# Shaping a nanobody against a Roadblock/LAMTOR2 domain protein

The target is a Roadblock/LAMTOR2 domain-containing protein from a Patescibacteria bacterium, possibly just one domain of it. The site is mostly helical, with a short stretch of loop, and mixes hydrophobic and charged side chains.

Target sequence: MNQEAKEKKEKFQKIILSIITELIEPKKICVIVLANGRYVGIKTTEKDEEKLLKDGLFNNIKKTIVDISNKIYGKGTVTINLRGTF

Starting nanobody: QVQLVESGGGLVQPGGSLRLSCAASGSISSLIAVGWYRQAPGEQRESVASMNFLGGTRYADSVKGRFTISRDNAKNTVALQMNSLKPEDTAVYYCHAKVLIDDEVKEYWGQGTQVTVSS

A model of the two together, with the target as the first chain:
Amino acid sequence: MNQEAKEKKEKFQKIILSIITELIEPKKICVIVLANGRYVGIKTTEKDEEKLLKDGLFNNIKKTIVDISNKIYGKGTVTINLRGTF
Amino acid sequence: QVQLVESGGGLVQPGGSLRLSCAASGSISSLIAVGWYRQAPGEQRESVASMNFLGGTRYADSVKGRFTISRDNAKNTVALQMNSLKPEDTAVYYCHAKVLIDDEVKEYWGQGTQVTVSS
Repeated sequence: MNQEAKEKKEKFQKIILSIITELIEPKKICVIVLANGRYVGIKTTEKDEEKLLKDGLFNNIKKTIVDISNKIYGKGTVTINLRGTF
Repeated sequence: QVQLVESGGGLVQPGGSLRLSCAASGSISSLIAVGWYRQAPGEQRESVASMNFLGGTRYADSVKGRFTISRDNAKNTVALQMNSLKPEDTAVYYCHAKVLIDDEVKEYWGQGTQVTVSS
């Protein structure tokens, strides 16, 4: 991975983390970005995952993540998944 | 690029009300969260109320039911309505914004406005 790709990945990860932190204040969270921003994996505690899934919040978060991925990496399909819990 | 200026602080009696306002200069087109923090003498700064970009609100337990955060996007302002004020609400109140500018997360703080609740 070259320096430009590393910087894009880190920028994207920071934005996603900031968004989720402001929405649910997670006790523990891991954000993984792969496939040049086309895959985003999120892992948190069971309780915080419940918060994410409440009232359609995760769907709104996914829409925001897609918009940001398109700005950073260009338009494309983005897969966003919960990757289990801590 | 963004400046935050608080207003509306002052001296009130217990049980009274105040409305704080925070004016933002600059573009806040990609807001992540806005909020209010407070700091009393000799204490750590604490979160009082916040509103995320989806409109969800959070309040400190000590202010729930008494304080209401609101936002006016057209005026780039955030307000804190404080009702049933108590002496323990005495503090400097700070406006805080977390925003996305040019795909970077940036945080801004106001200078603070004094709220004093005393007889």

All structures and binding outcomes here come from prediction rather than measurement. Numbering runs sequentially along each chain, not by an antibody scheme. Every mutation is in the nanobody, and each design is compared with its parent, the best design so far.

## CDR3 and its neighbouring loops

Does binding rise with isoleucine in place of Ala33, serine in place of Gly55, glycine in place of Asp103 and glutamate in place of Lys106? No, it is predicted to fall. In the parent, Ala33 in CDR1 lies against the target's Glu22, while Asp103 in CDR3 pairs with its Lys71 and touches Ile72. The other two make no steady contact. Crowding at 33 or the lost ion pair could matter, but no reliable pose emerges to tell us.

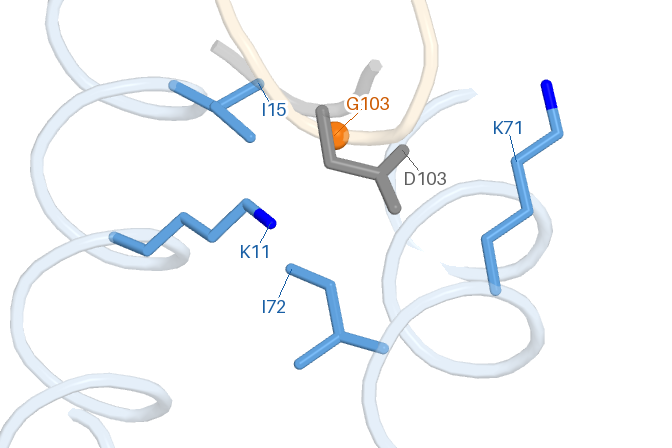
Glycine in place of Asp103, with the old side chain gray, the new residue orange and the target's Lys11, Ile15, Lys71 and Ile72 blue. The close-ups each come from a single predicted structure, whose polar contacts are dashed; some don't hold up in repeat predictions, and the text doesn't count them.

Would you expect phenylalanine in place of Ile32, arginine in place of Asn52, isoleucine in place of Leu100 and serine in place of Asp103 to help? No, they should greatly hinder engagement. Ile32 rests on the target's Ser18 and Glu22, Asn52 on Leu23, and Leu100 on Ile15 and Ile68. All three CDRs change at once and the complex becomes uncertain, so no single mutation takes the blame.

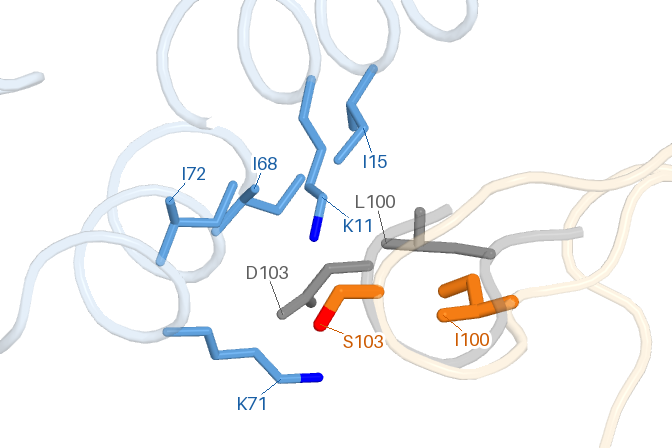
Serine in place of Asp103 and isoleucine in place of Leu100, overlaid on the parent's pose near the target's Ile15, Ile68 and Lys71.

## CDR2 and the target's loop

How does serine in place of Leu54 fare against the parent? It fares worse in the prediction. Leu54 covers the target's Leu23, and this variant has no dependable pose. With these CDR2 neighbours, a small polar side chain probably gives up useful hydrophobic contact.

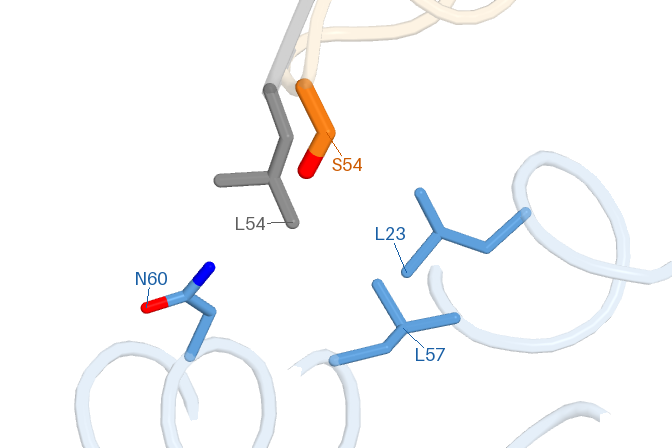
Serine in place of Leu54, beside the target's Leu23, Leu57 and Asn60.

Is binding stronger or weaker with glycine in place of Arg58? Much weaker, the model predicts. Arg58 hydrogen-bonds to the backbone of the target's Leu23 and lies along Glu25, forming a salt bridge. Glycine has no side chain for either job and may also loosen CDR2, which could explain why the model cannot place this binder.

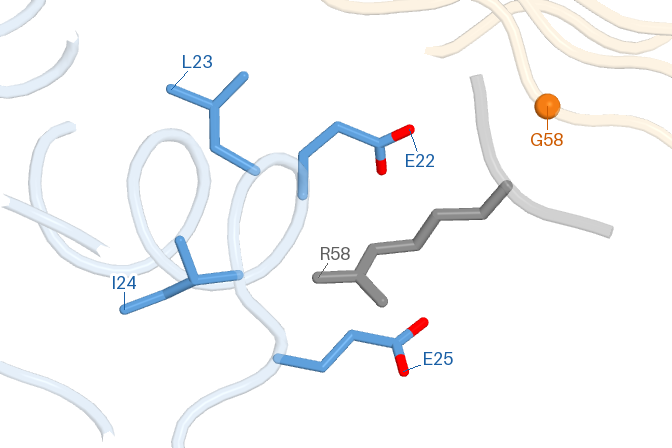
Glycine in place of Arg58, beside the target's Glu22, Leu23, Ile24 and Glu25.

Does binding rise with tyrosine in place of Leu54? No, predicted binding falls sharply, with no trustworthy pose. Tyrosine offers more surface than leucine, but its rigid ring may not fit beside the target's Leu23.

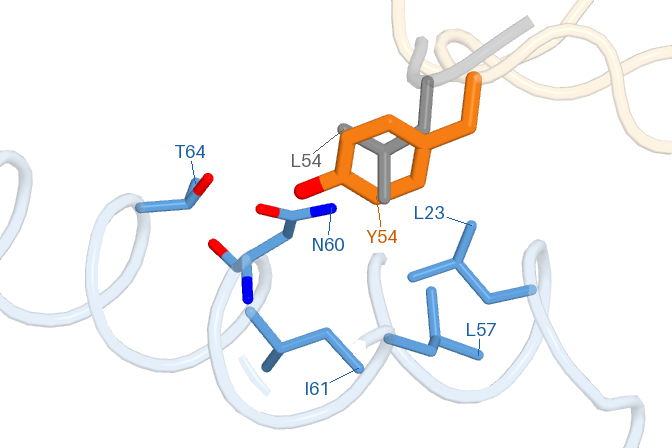
Tyrosine in place of Leu54, near the target's Leu23, Asn60 and Thr64.

## Around the target's Glu22 and Leu23

Would you expect valine in place of Ile32 to help? No, it should hinder engagement. Valine keeps the branching but is one carbon shorter, so it may fall short of the target's Ser18 and Glu22. The pose is too uncertain to confirm that.

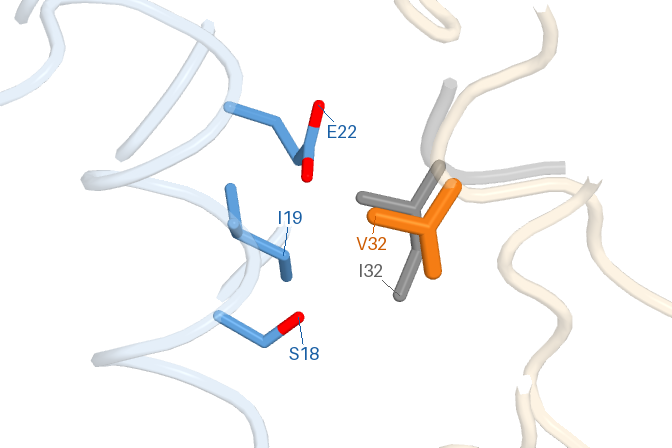
Valine in place of Ile32, beside the target's Ser18, Ile19 and Glu22.

How does a design fare with leucine in place of Ile32, aspartate in place of Asn52, arginine in place of Phe53 and histidine in place of Arg58? Its predicted binding is far worse. Phe53 sits on the target's Ile19 and Leu23, so this design brings two charges to a hydrophobic patch while removing the partner of the target's Glu25. Any of these could contribute, and there is no clear pose to separate them.

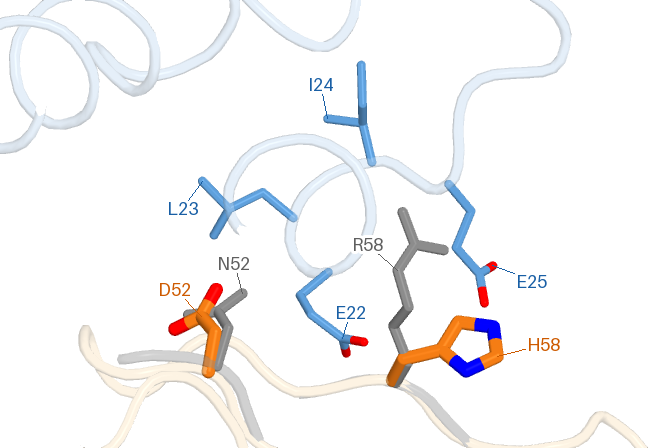
Histidine in place of Arg58 and aspartate in place of Asn52, overlaid on the parent's pose near the target's Glu22, Leu23 and Glu25.

Is binding stronger or weaker with threonine in place of Lys98? It is computed to be much weaker. Lys98 in CDR3 lies against the target's Glu22 and balances its charge. Threonine is short and neutral, so it probably leaves that carboxylate unpaired, and the model finds no convincing complex.

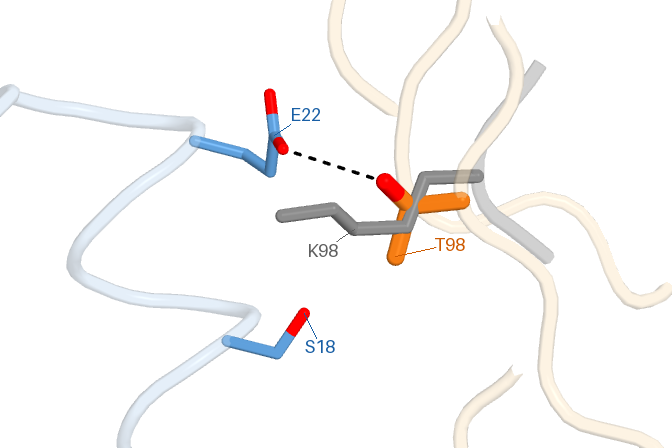
Threonine in place of Lys98, beside the target's Ser18 and Glu22.

## CDR2 and CDR3 on the helices

Does binding rise with tyrosine in place of Phe53? Yes, it is predicted to rise. The ring keeps its contacts with the target's Ile19 and Leu23, and now also touches and hydrogen-bonds to Thr64. The added hydroxyl seems to find a polar partner without costing any packing. This design becomes the parent.

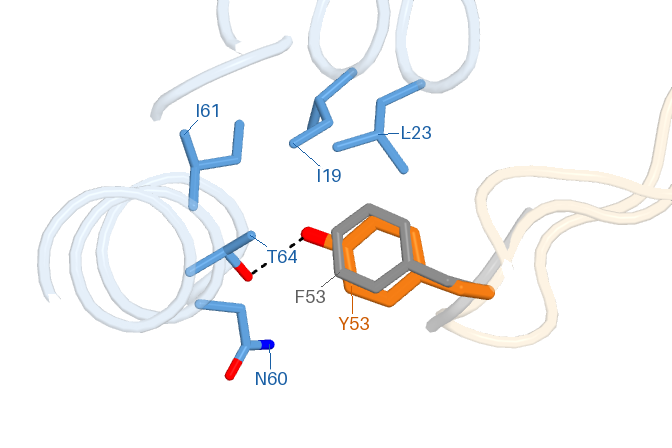
Tyrosine in place of Phe53, among the target's Ile19, Leu23 and Thr64.

Would you expect leucine in place of Asp103 to help? Yes, it should help. In this parent, Asp103 touches only the target's Ile72 and no longer makes the salt bridge. Leucine lies against both Ile72 and Lys71. A lysine's long hydrocarbon stem is itself a packing surface, which probably suits leucine better than an unpaired carboxylate. Leu103 is carried forward.

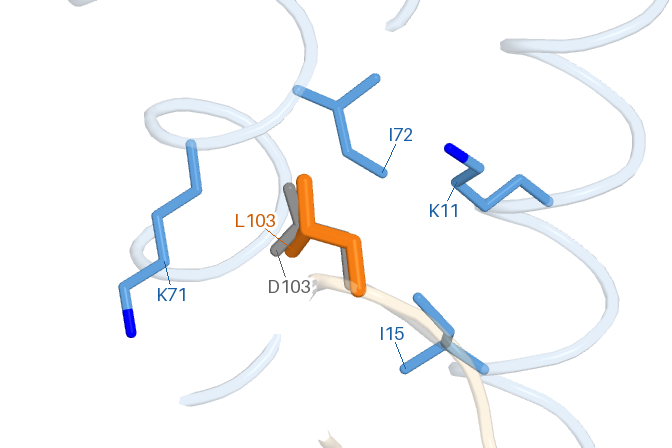
Leucine in place of Asp103, near the target's Lys11, Ile15, Lys71 and Ile72.

How does a design fare with tyrosine in place of Asn52, proline in place of Leu54, tyrosine in place of Leu103 and leucine in place of Val105? Far worse, by prediction. Leu54 now touches the target's Leu23 and Asn60, and Val105 its Ile15 and Ser18. Three contacting side chains grow while proline constrains the CDR2 backbone. Either could spoil the fit, but the unresolved pose leaves the cause open.

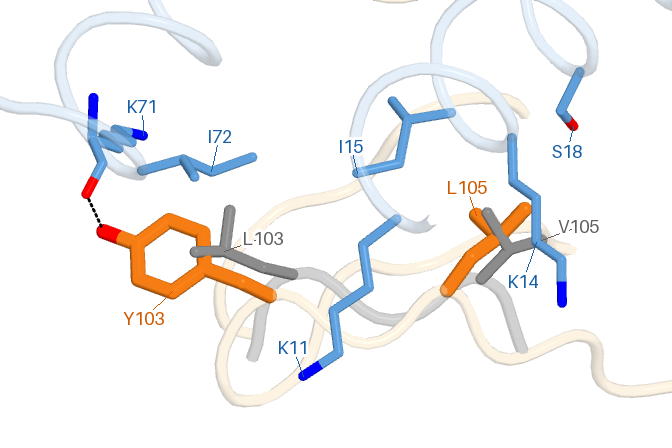
Tyrosine in place of Leu103 and leucine in place of Val105, near the target's Ile15, Ser18, Lys71 and Ile72.

Is binding stronger or weaker with tryptophan in place of both Leu100 and Leu103, tyrosine in place of Glu104 and glutamine in place of Val105? Much weaker, the prediction says. Trp100 adds the target's Lys71 to Ile15 and Ile68, and Trp103 keeps Ile72 while trading Lys71 for Lys11. Tyr104, where glutamate had no steady partner, hydrogen-bonds to Lys11, and Gln105 bonds to Ser18. However, position 105 leaves Ile15, and the binder's Lys98 stops packing against the target's Glu22. The contacts do not fully explain so large a drop.

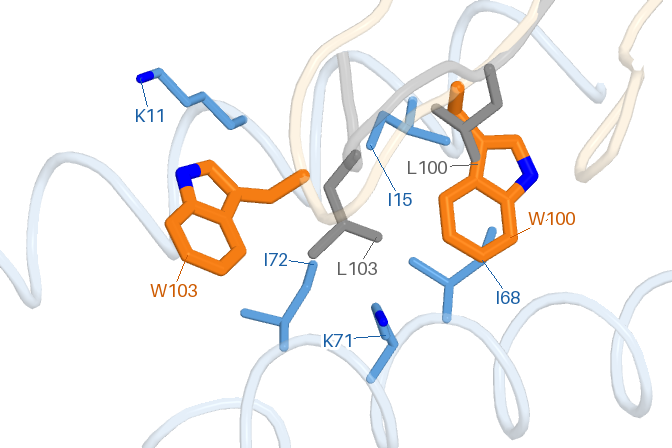
Tryptophan in place of Leu100 and Leu103, near the target's Lys11, Ile15, Ile68 and Lys71.

## CDR1 and CDR2 across the site

Does binding rise with leucine in place of Ile28, histidine in place of Asn52, phenylalanine in place of Tyr53 and serine in place of Leu54? Yes, the model has it rising, and all four mutations pass to the new parent.

Position 28 makes no steady contact either way. Where Asn52 touched only the target's Leu23, His52 also reaches Glu22 and Ile61 and hydrogen-bonds to the backbone of Ile19. Phe53 gives up Leu23 and the bond to Thr64, but packs against Ile19, Ile61 and Thr64. Ser54 moves to Leu57 and Ile61, with a backbone hydrogen bond to Asn60.

Nearby, the binder's Ser50, Thr57 and Arg58 gain hydrogen bonds to the target's Glu22, Lys51 and Thr21, respectively. Arg58 lets go of Glu25, and Val105 of Ile15. CDR2 appears to have reseated itself. Serine at 54 was unfavorable alone, and phenylalanine at 53 undoes an earlier gain, so their value probably depends on their neighbours.

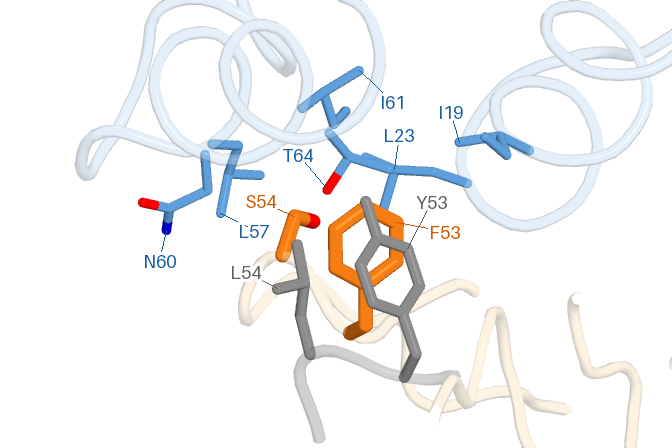
Phenylalanine in place of Tyr53 and serine in place of Leu54, among the target's Ile19, Leu57, Asn60, Ile61 and Thr64.

Would you expect isoleucine in place of Val34, asparagine in place of His52, leucine in place of Ser54 and glycine in place of Leu103 to help? No, they should hinder engagement badly. Position 34 stays clear of the target. Asn52 keeps only the target's Leu23, and Leu54 returns to Leu23 while losing Ile61 and the bond to Asn60. Arg58 regains its salt bridge, but Ser50 and Thr57 lose their hydrogen bonds and Phe53 trades Ile61 for Leu23. Leu103 had come to span the target's Lys11, Ile15, Lys71 and Ile72, a patch that glycine only grazes. Both loops may share in the loss.

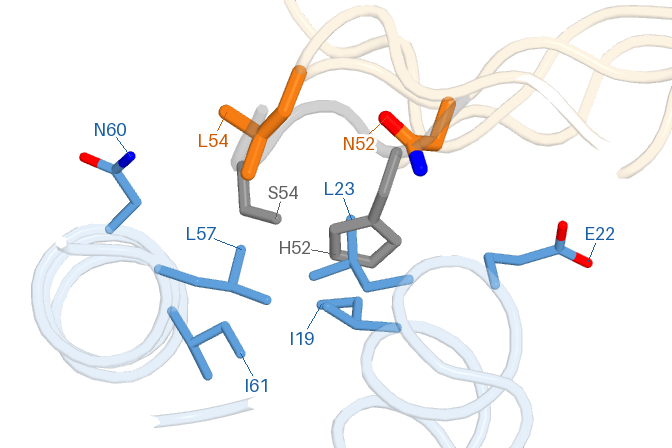
Leucine in place of Ser54 and asparagine in place of His52, near the target's Ile19, Leu23, Leu57 and Ile61.

How does phenylalanine in place of Ile32 fare against the parent? Its modelled binding is worse. Ile32 now rests on the target's Ile19 and Glu22. The ring keeps Ile19 but swaps Glu22 for Ile15, and the binder's Leu103 loses Ile15. It may be competing with CDR3 for the same surface.

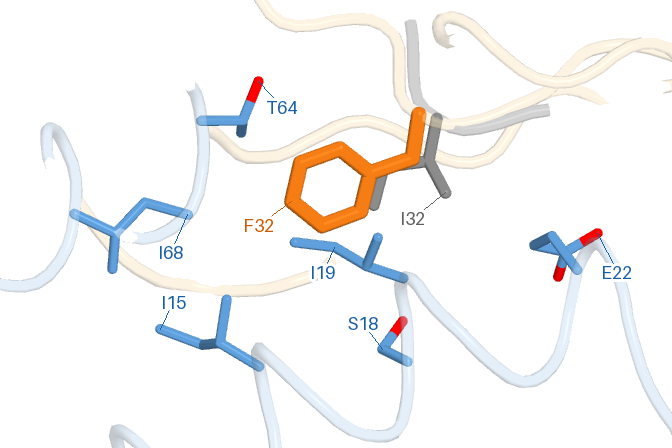
Phenylalanine in place of Ile32, near the target's Ile15, Ile19 and Glu22.

Is binding stronger or weaker with asparagine in place of Ser50, tyrosine in place of His52, isoleucine in place of Gly56 and arginine in place of Lys98? It is predicted to be much weaker. Ser50, His52 and Lys98 bond to the target's backbone at Glu22, Ile19 and Ser18, while Gly56 just brushes Leu23 and Leu57. Four larger residues could disrupt this close fit, though no credible pose shows how. The parent stands.

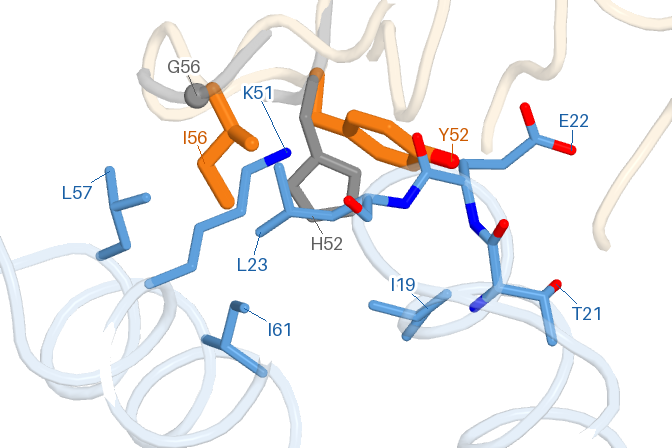
Tyrosine in place of His52 and isoleucine in place of Gly56, overlaid on the parent's pose near the target's Ile19, Leu23 and Leu57.

## What the target wants

The best design carries Leu28, His52, Ser54 and Leu103, with position 53 back at phenylalanine. Its interface is modelled confidently, and its predicted binding is far better than the starting nanobody's.

Best sequence: QVQLVESGGGLVQPGGSLRLSCAASGSLSSLIAVGWYRQAPGEQRESVASMHFSGGTRYADSVKGRFTISRDNAKNTVALQMNSLKPEDTAVYYCHAKVLIDLEVKEYWGQGTQVTVSS

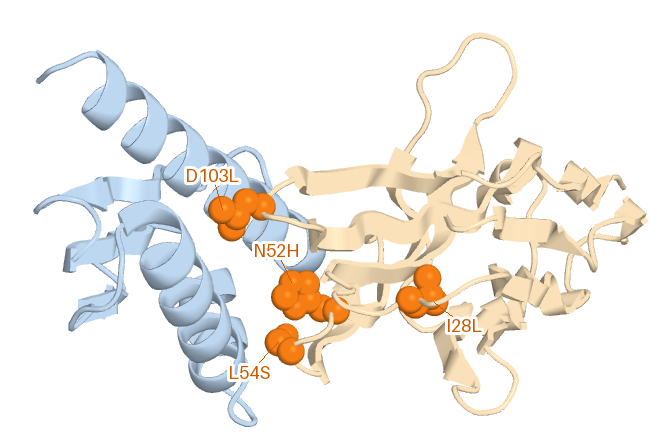
The final complex, with the target pale blue, the binder pale orange and side chains that differ from the start as orange spheres.

The predictions favor lysine at binder position 98 to pair with the target's Glu22, with Ile32 and Ala33 packed alongside. Arginine at 58 is worth keeping, though its partner shifts from Glu25 to the backbone of Thr21. In CDR2 they favor His52, an aromatic ring at 53 and Ser54 as a set, covering the target's Ile19, Leu23, Leu57 and Ile61 and bonding at or through the backbone. In CDR3 they favor leucines at 100 and 103, against the target's Ile15, Ile68, Ile72 and neighbouring lysine stems.

They discourage stripping the long basic side chains at 58 or 98, valine or phenylalanine at 32, tyrosine at 54, and loading the loops with several bulky residues at once. Above all, they favor judging CDR2 as a unit, since a residue that hurts alone can belong to a better-fitting loop.